Engineer: The target is a PadR N-terminal domain-containing transcription regulator from Pyrobaculum: MFKRRRGLFKGVVLYLLKSKPLSGYEILKELSRLTSGKFVPSPGTLYPLLSYLEAEGLIEARESYVGRRRKKIYALTAAGEEHLAKLMDDEEFRSIIQMLEGGGREGDLLAAVRDELVYIDEVFDEIEGNDAEVLKEMLALLKRLEEKVEARLKKALGG

The starting design is a 90-residue minibinder: MSEEERQEAWRRENIRVLRRLARRIEAAPADDLDEQLRLLVKLRALARHLVRHGRSREAIFGILDVVAEDFPEQVRLARALVEEELRRRQ

Predicted structure:
């Protein structure tokens, strides 16, 4: 099970735990809130993953109480933080996180351009056609755009 | 190419894209959570694209209505994402 469905959802769980410890129920609630109910895994899928992450040392469990009932709360370990940091370098994972955090702001032109690039990147394989002249033109435009973005980034970090 | 011709081409292409995404969402196993997340990201990107480039609410929802004939549940998801994006833009 986890080999086929590994990486992205595991990373999302780690991401949610980065800001504060959560119970399994609170993780499901947060996923529902962040996706407006569009992505909410079953408890039968989530809890085995939580046990797996705990066994791997990426999260740790502790007990809390609501009245008389024991409540298991999970927190990110140092190893979990390191694993999550590596995932944040993966572009596919970053797209998921950006979706969960709501994406760019209204009225920000730079964010609007980024969002259009995200659209193009996410749906490119669904667009038909292999016209080599068009593809060469696209490649040249992408190289020029890359240079412009790198220059702006360098200025933002150094300037 | 006239603006009307560009808008019709845009409409046709996005019907095609949405139909393919809807088909993939319908086919995705319920327990393949990584694939479901990937498809949700793609569908949200499409919804935001439709809102950004659609010249009217009618044009945007017209695309959704065409695909809904075959994929009503998957288009209900797309419709919710479009409505969410419209609200964000005020």
């Amino acid at each position: 099970m986890f080999k086929r469905r590994r990486g992205l959802f595991k990373g999302v769980v780690l991401y949610l735990l980065k800001s504060k410890p959560l119970s399994g129920y609170e993780i499901l609630k947060e996923l529902s809130r962040l996706t407006s109910g569009k992505f909410v895994p079953s408890p039968g899928t989530l809890y085995p993953l939580l046990s797996y992450l705990e066994a791997e040392g990426l999260i740790e469990a502790r007990e809390s109480y609501v009245g008389r009932r024991r409540k298991k709360i999970y927190a990110l370990t140092a190893a979990g933080e390191e694993h999550l940091a590596k995932l944040m370098d993966d572009e596919e994972f970053r797209s998921i996180i950006q979706m969960l955090e709501g994406g760019g702001r209204e009225g920000d032109l730079l964010a609007a351009v980024r969002d259009e690039l995200v659209y193009i990147d996410e749906v490119f394989d669904e667009i038909e056609g292999n016209d080599a002249e068009v593809l060469k033109e696209m490649l040249a435009l992408l190289k020029r755009l890359e240079e412009k973005v790198e220059a702006r980034l360098k200025k933002a970090l150094g300037g | 190419m006239s603006e009307e011709e560009r808008q019709e081409a845009w409409r046709r292409e996005n019907i095609r894209v949405l139909r393919r995404l809807a088909r993939r969402i319908e086919a995705a196993p319920a327990d393949d959570l990584d694939e479901q997340l990937r498809l949700l990201v793609k569908l949200r990107a499409l919804a935001r694209h439709l809102v950004r480039h659609g010249r009217s609410r009618e044009a945007i929802f017209g695309i959704l209505d065409v695909v809904a004939e075959d994929f009503p549940e998957q288009v209900r998801l797309a419709r919710a994402l479009v409505e969410e994006e419209l609200r964000r833009r005020q």

Where does it sit?

Analyst: Its second helix lies across a hydrophobic patch formed by the target's Leu8, Phe9, Phe39, Ile96 and Met99. Its first helix meets the target's Tyr119, Val123 and Glu126, and its fourth reaches the loop around the target's Lys38. All structures and binding changes here are computed predictions, not experimental observations.

Engineer: Call the best design so far the parent. Is the Leu33→Met + Leu37→Ser mutant an improvement over it?

Analyst: No, it's predicted to be a large step backward, with no reliable binding pose. In the parent's second helix, both leucines touch the target's Phe9 and Phe39, and Leu37 also reaches Ile96. Small, polar serine probably covers that patch poorly, though methionine may share the blame.

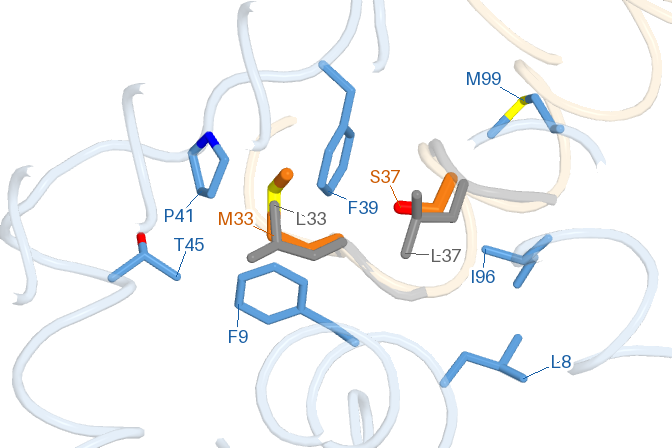
Leu33→Met + Leu37→Ser overlaid on the parent's pose near Phe9, Phe39 and Ile96, with old side chains gray, new ones orange and target residues blue. Here and below, any dashes link polar atoms that lie close in one sampled model; some don't hold up in repeat predictions, and the text doesn't count them.

Engineer: Assess whether Arg20→Lys + Leu33→Pro damages binding.

Analyst: It doesn't; predicted binding improves, and this becomes the parent. Proline, often tolerated near a helix's start, keeps the target's Phe9, Phe39 and Thr45 but lets go of Pro41. Lys20 still lies against the target's Glu126, without arginine's hydrogen bond there or its salt bridge to Glu128. These losses don't explain the gain.

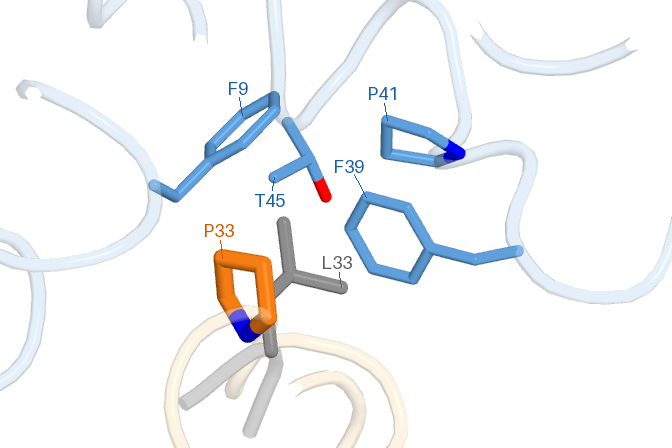
Leu33→Pro beside the target's Phe9, Phe39, Pro41 and Thr45.

Engineer: Tell me if Arg38→Lys + Leu81→Asn compromises binding.

Analyst: Yes, predicted binding is compromised. The binder's Arg38 rests against the target's Leu8 and forms a salt bridge with Glu92, whereas lysine only grazes Leu8. Asn81, in the fourth helix, keeps leucine's contact with the target's Lys38. The missing bridge is a plausible cause, suggesting that charge alone can't replace arginine's reach.

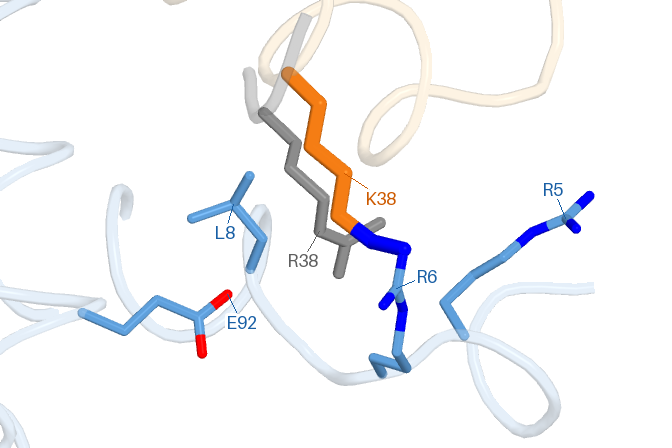
Arg38→Lys near the target's Leu8 and Glu92.

Engineer: Does Lys42→Arg + Arg48→Asn improve on the parent?

Analyst: No, it's a predicted step backward. Arg42 keeps lysine's salt bridge to the target's Glu122 and adds Asp121. Further along the second helix, Asn48 trades a salt bridge with the target's Asp115 for a hydrogen bond. Losing positive charge beside this acidic surface may cost more than Arg42 adds.

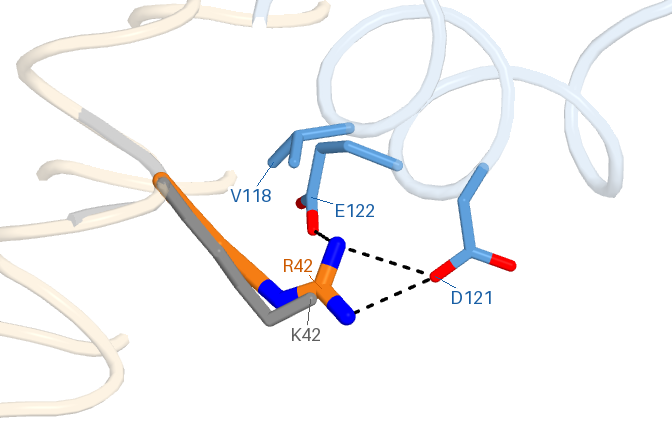
Lys42→Arg beside the target's Asp121 and Glu122.

Engineer: Assess whether Arg24→Lys + Asp34→Val damages binding.

Analyst: It does; predicted binding suffers badly, and no dependable pose emerges. The parent's Arg24 has no lasting target contact, but Asp34 hydrogen-bonds to the backbone of the target's Gly7, Leu8 and Phe9. A carboxylate suits the exposed amides near a helix's start, and valine's side chain cannot accept those bonds, making it the likelier culprit.

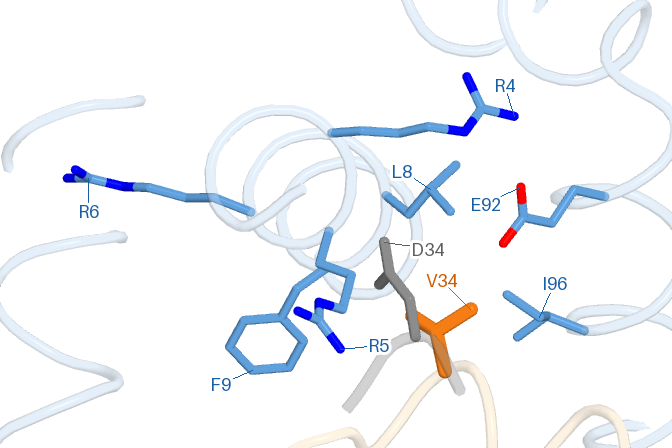
Asp34→Val near the target's Arg6, Leu8 and Phe9.

Engineer: Tell me if Asp34→Pro + Ala80→Val compromises binding.

Analyst: Yes, severely in the prediction, again without a trustworthy pose. Ala80, in the fourth helix, only brushes the target's Lys38. Proline, like valine, lacks aspartate's side-chain oxygens, so the same lost backbone bonds are the probable cause.

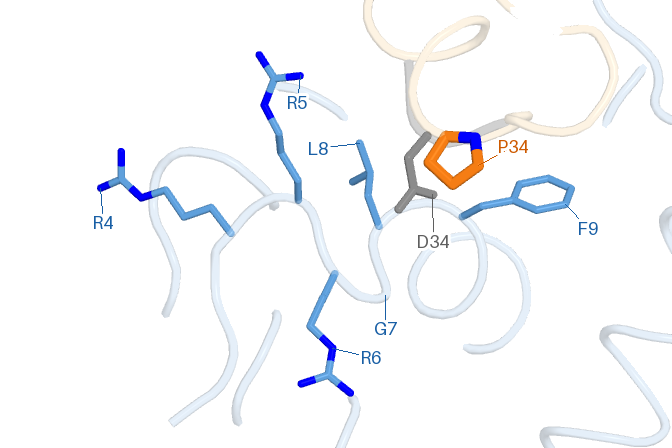
Asp34→Pro beside the target's Gly7, Leu8 and Phe9.

Engineer: Is Leu21→Asn + Leu37→Asp an improvement?

Analyst: No, it's predicted to be far worse, with no settled pose. Aspartate would bury a charge where Leu37 meets the target's Phe9, Phe39 and Ile96, which is usually costly. The binder's Leu21 has no regular target contact here, although replacing it could disturb the fold.

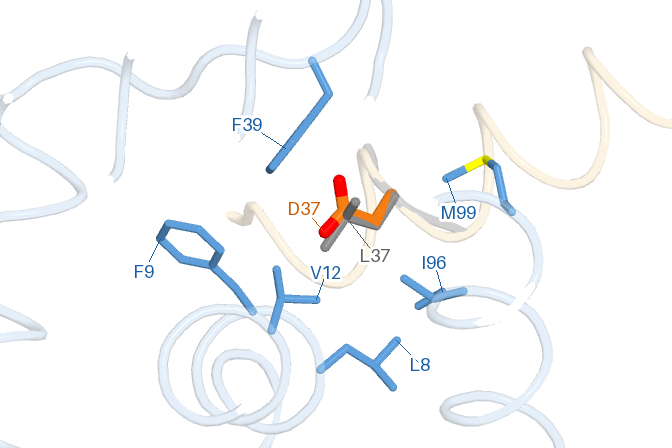
Leu37→Asp overlaid on the parent's pose among the target's Phe9, Phe39 and Ile96.

Engineer: Assess whether Pro33→Val + Arg55→Pro damages binding.

Analyst: It doesn't; binding is predicted to improve, giving a new parent. Valine keeps proline's hydrophobic contacts with the target's Phe9, Phe39 and Thr45. Position 55, in a binder loop, stays off the interface. Elsewhere, the binder's Asp31 gains a salt bridge to Arg5, and Lys20 a hydrogen bond to Glu122's backbone. A subtle repositioning may help, but neither substitution can be credited alone.

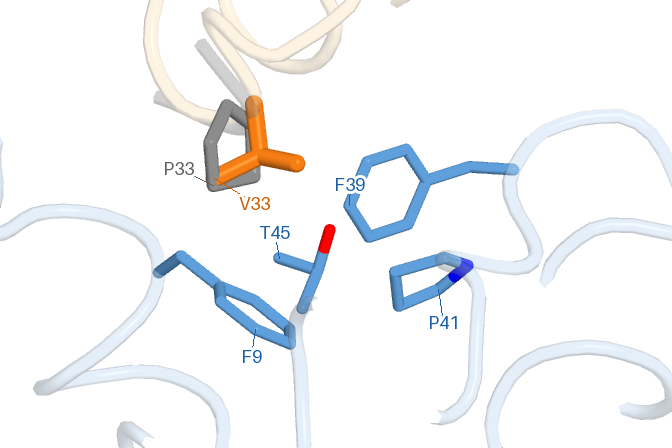
Pro33→Val against the target's Phe9, Phe39 and Thr45.

Engineer: Tell me if Val17→Ala + Asp31→Phe compromises binding.

Analyst: Yes, predicted binding falls sharply. In the first helix, Val17 touches the target's Val123 and Glu126, while the shorter alanine reaches only Val123. Phe31 gives up the loop's salt bridge with the target's Arg5 and merely skims Thr45. The binder's Lys20 also loses Glu122, so the damage may come from both ends of the interface.

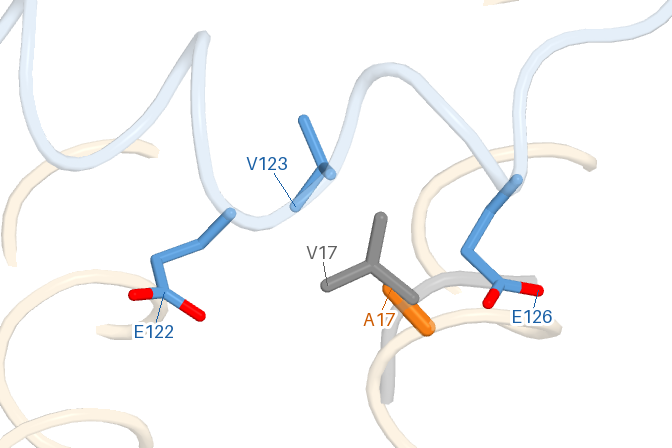
Val17→Ala near the target's Glu122, Val123 and Glu126.

Engineer: Does Leu37→Tyr + Arg88→Phe beat the parent?

Analyst: No, it's a large predicted setback, and its placement is uncertain. The parent's Arg88 only grazes the target's Gly103–Arg105 loop. Tyrosine brings a bulky ring and a hydroxyl to Leu37's place among the target's Phe9, Phe39 and Ile96. With the serine and aspartate mutants, this suggests that size matters there as well as hydrophobicity.

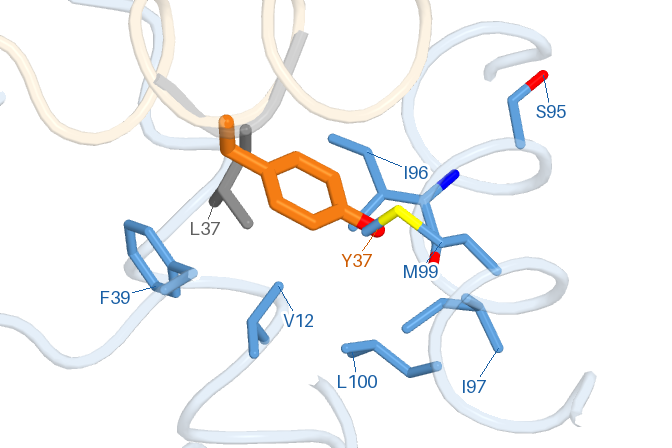
Leu37→Tyr overlaid on the parent's pose near the target's Phe39, Ile96 and Met99.

Engineer: Assess whether Glu13→Ile + Val66→Thr damages binding.

Analyst: It doesn't; modelled binding improves, and both substitutions carry forward. Glu13, in the first helix, hardly reaches the target's Val123 and Ile127, whereas isoleucine settles against Val123 and Glu126. Position 66, in the third helix, has no persistent target contact either way. Adding hydrophobic contact while removing a negative charge near the target's glutamates plausibly explains the gain.

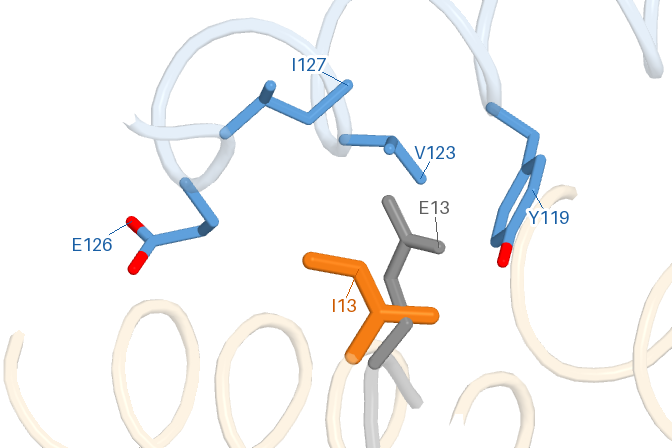
Glu13→Ile beside the target's Val123, Glu126 and Ile127.

Engineer: Tell me if Asp34→Tyr + Lys42→Arg compromises binding.

Analyst: Yes, heavily, according to the prediction. Tyr34 lies against the target's Leu8, Glu92 and Ile96, but loses all of aspartate's hydrogen bonds to the backbone from Arg5 to Phe9. Arg42 preserves the salt bridge to the target's Glu122. The new packing apparently cannot replace that backbone anchor.

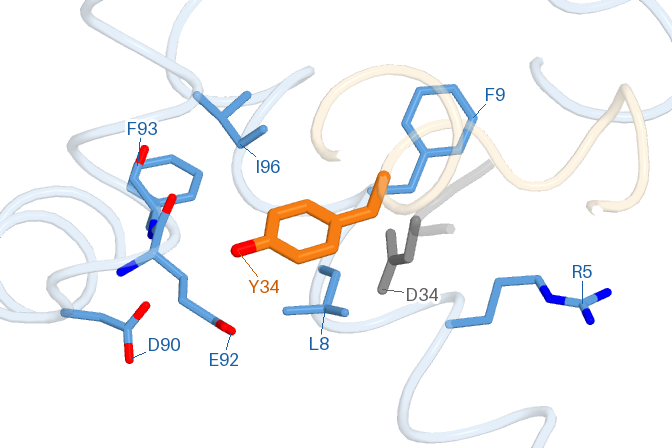
Asp34→Tyr near the target's Leu8, Glu92 and Ile96.

Engineer: Is Val17→Thr + Leu40→Ile an improvement?

Analyst: No, it's expected to bind far worse. The more polar Thr17 only brushes the target's Glu122 and Val123, which valine packs against. Ile40 touches the target's Thr35 instead of Met99, and the binder's Leu37 loses Phe9 and Phe39. Branching close to the backbone may unseat the second helix, though threonine could contribute too.

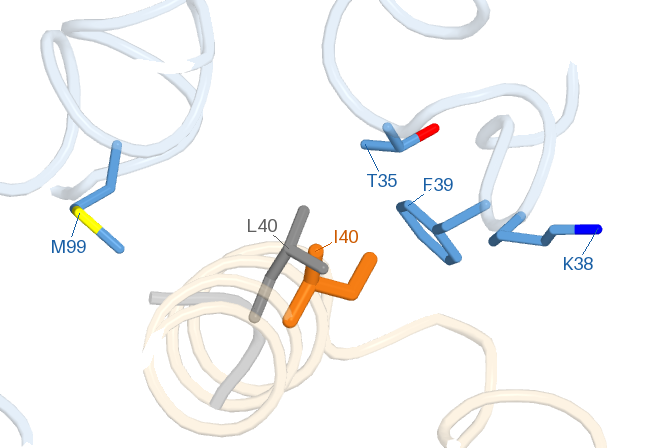
Leu40→Ile among the target's Thr35, Phe39 and Met99.

Engineer: Assess whether Arg16→Leu + Asp34→Gln damages binding.

Analyst: It does; predicted binding suffers greatly. Leu16 still touches the target's Glu126 but loses arginine's hydrogen bond to its backbone. Gln34 retains only contact with the target's Leu8, and the binder's Leu37 loses Phe9 and Ile96. Glutamine can accept hydrogen bonds yet makes none here, suggesting that aspartate's short length and charge matter.

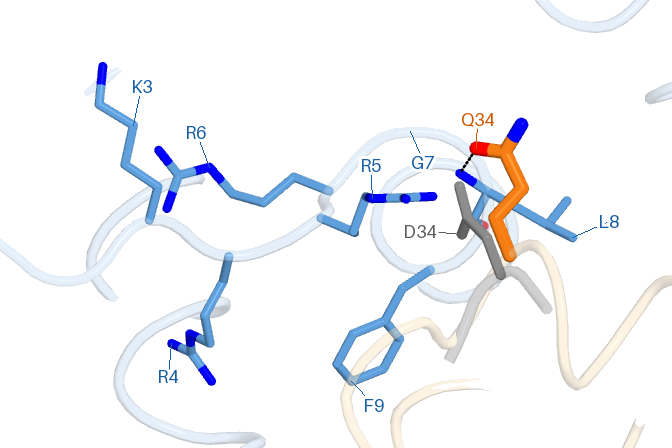
Asp34→Gln beside the target's Arg5 through Phe9.

Engineer: Tell me if Asn14→Lys + Val17→Lys compromises binding.

Analyst: Yes, it's predicted to weaken. Lys14 loses asparagine's hydrogen bond to the target's Tyr119. Lys17 gains a salt bridge and a backbone hydrogen bond with the target's Glu122 but abandons Val123, while the binder's Lys20 loses its bonds to Glu122's backbone and Asp125. The new bonds may just displace a neighbor's.

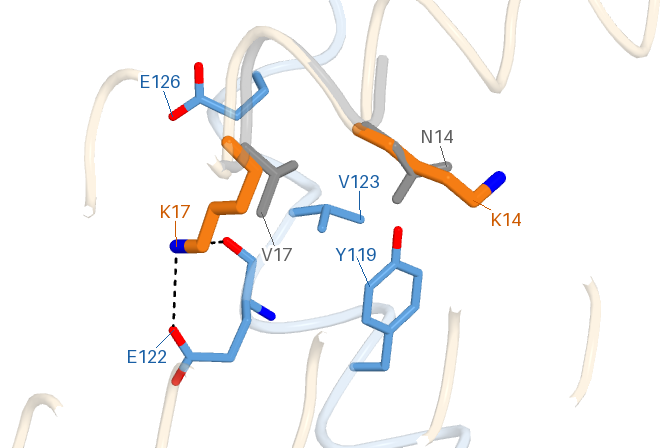
Asn14→Lys + Val17→Lys near the target's Tyr119, Glu122, Val123 and Glu126.

Engineer: Which design comes out best?

Analyst: The one carrying Glu13→Ile + Arg20→Lys + Leu33→Val + Arg55→Pro + Val66→Thr. It is predicted to bind far better than the start, with a confidently modelled interface: MSEEERQEAWRRINIRVLRKLARRIEAAPADDVDEQLRLLVKLRALARHLVRHGPSREAIFGILDTVAEDFPEQVRLARALVEEELRRRQ

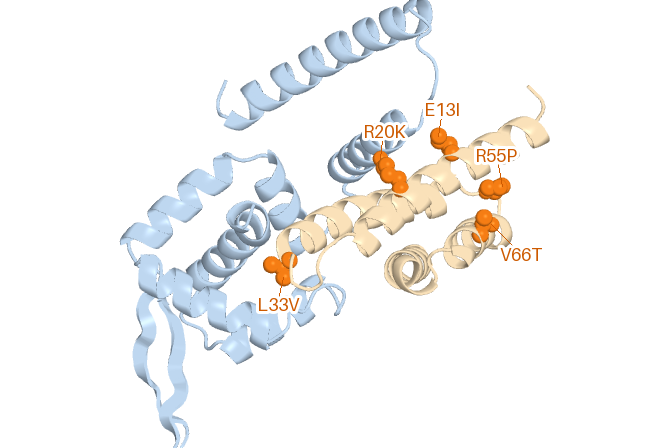
The final complex, with the target pale blue, the binder pale orange and side chains that differ from the start as orange spheres.

Engineer: What does this target want from a binder?

Analyst: Every substitution comes paired, so single-position preferences are inferences. The predictions favor Asp34 bonded to the target's Arg6–Phe9 backbone and Leu37 on its hydrophobic patch, flanked by a compact nonpolar residue at 33 and leucine at 40. On the first helix, they favor Ile13 and Val17 against the target's Val123, with Asn14 bonded to Tyr119.

Around the edges, they favor complementary charges: the binder's Asp31 with Arg5, Arg38 with Glu92, Arg48 with Asp115, and Lys20 and Lys42 with Glu122. They argue against replacing Asp34, putting polar or bulky residues at 37, shrinking position 17 or making it polar, and sacrificing existing contacts for an extra salt bridge.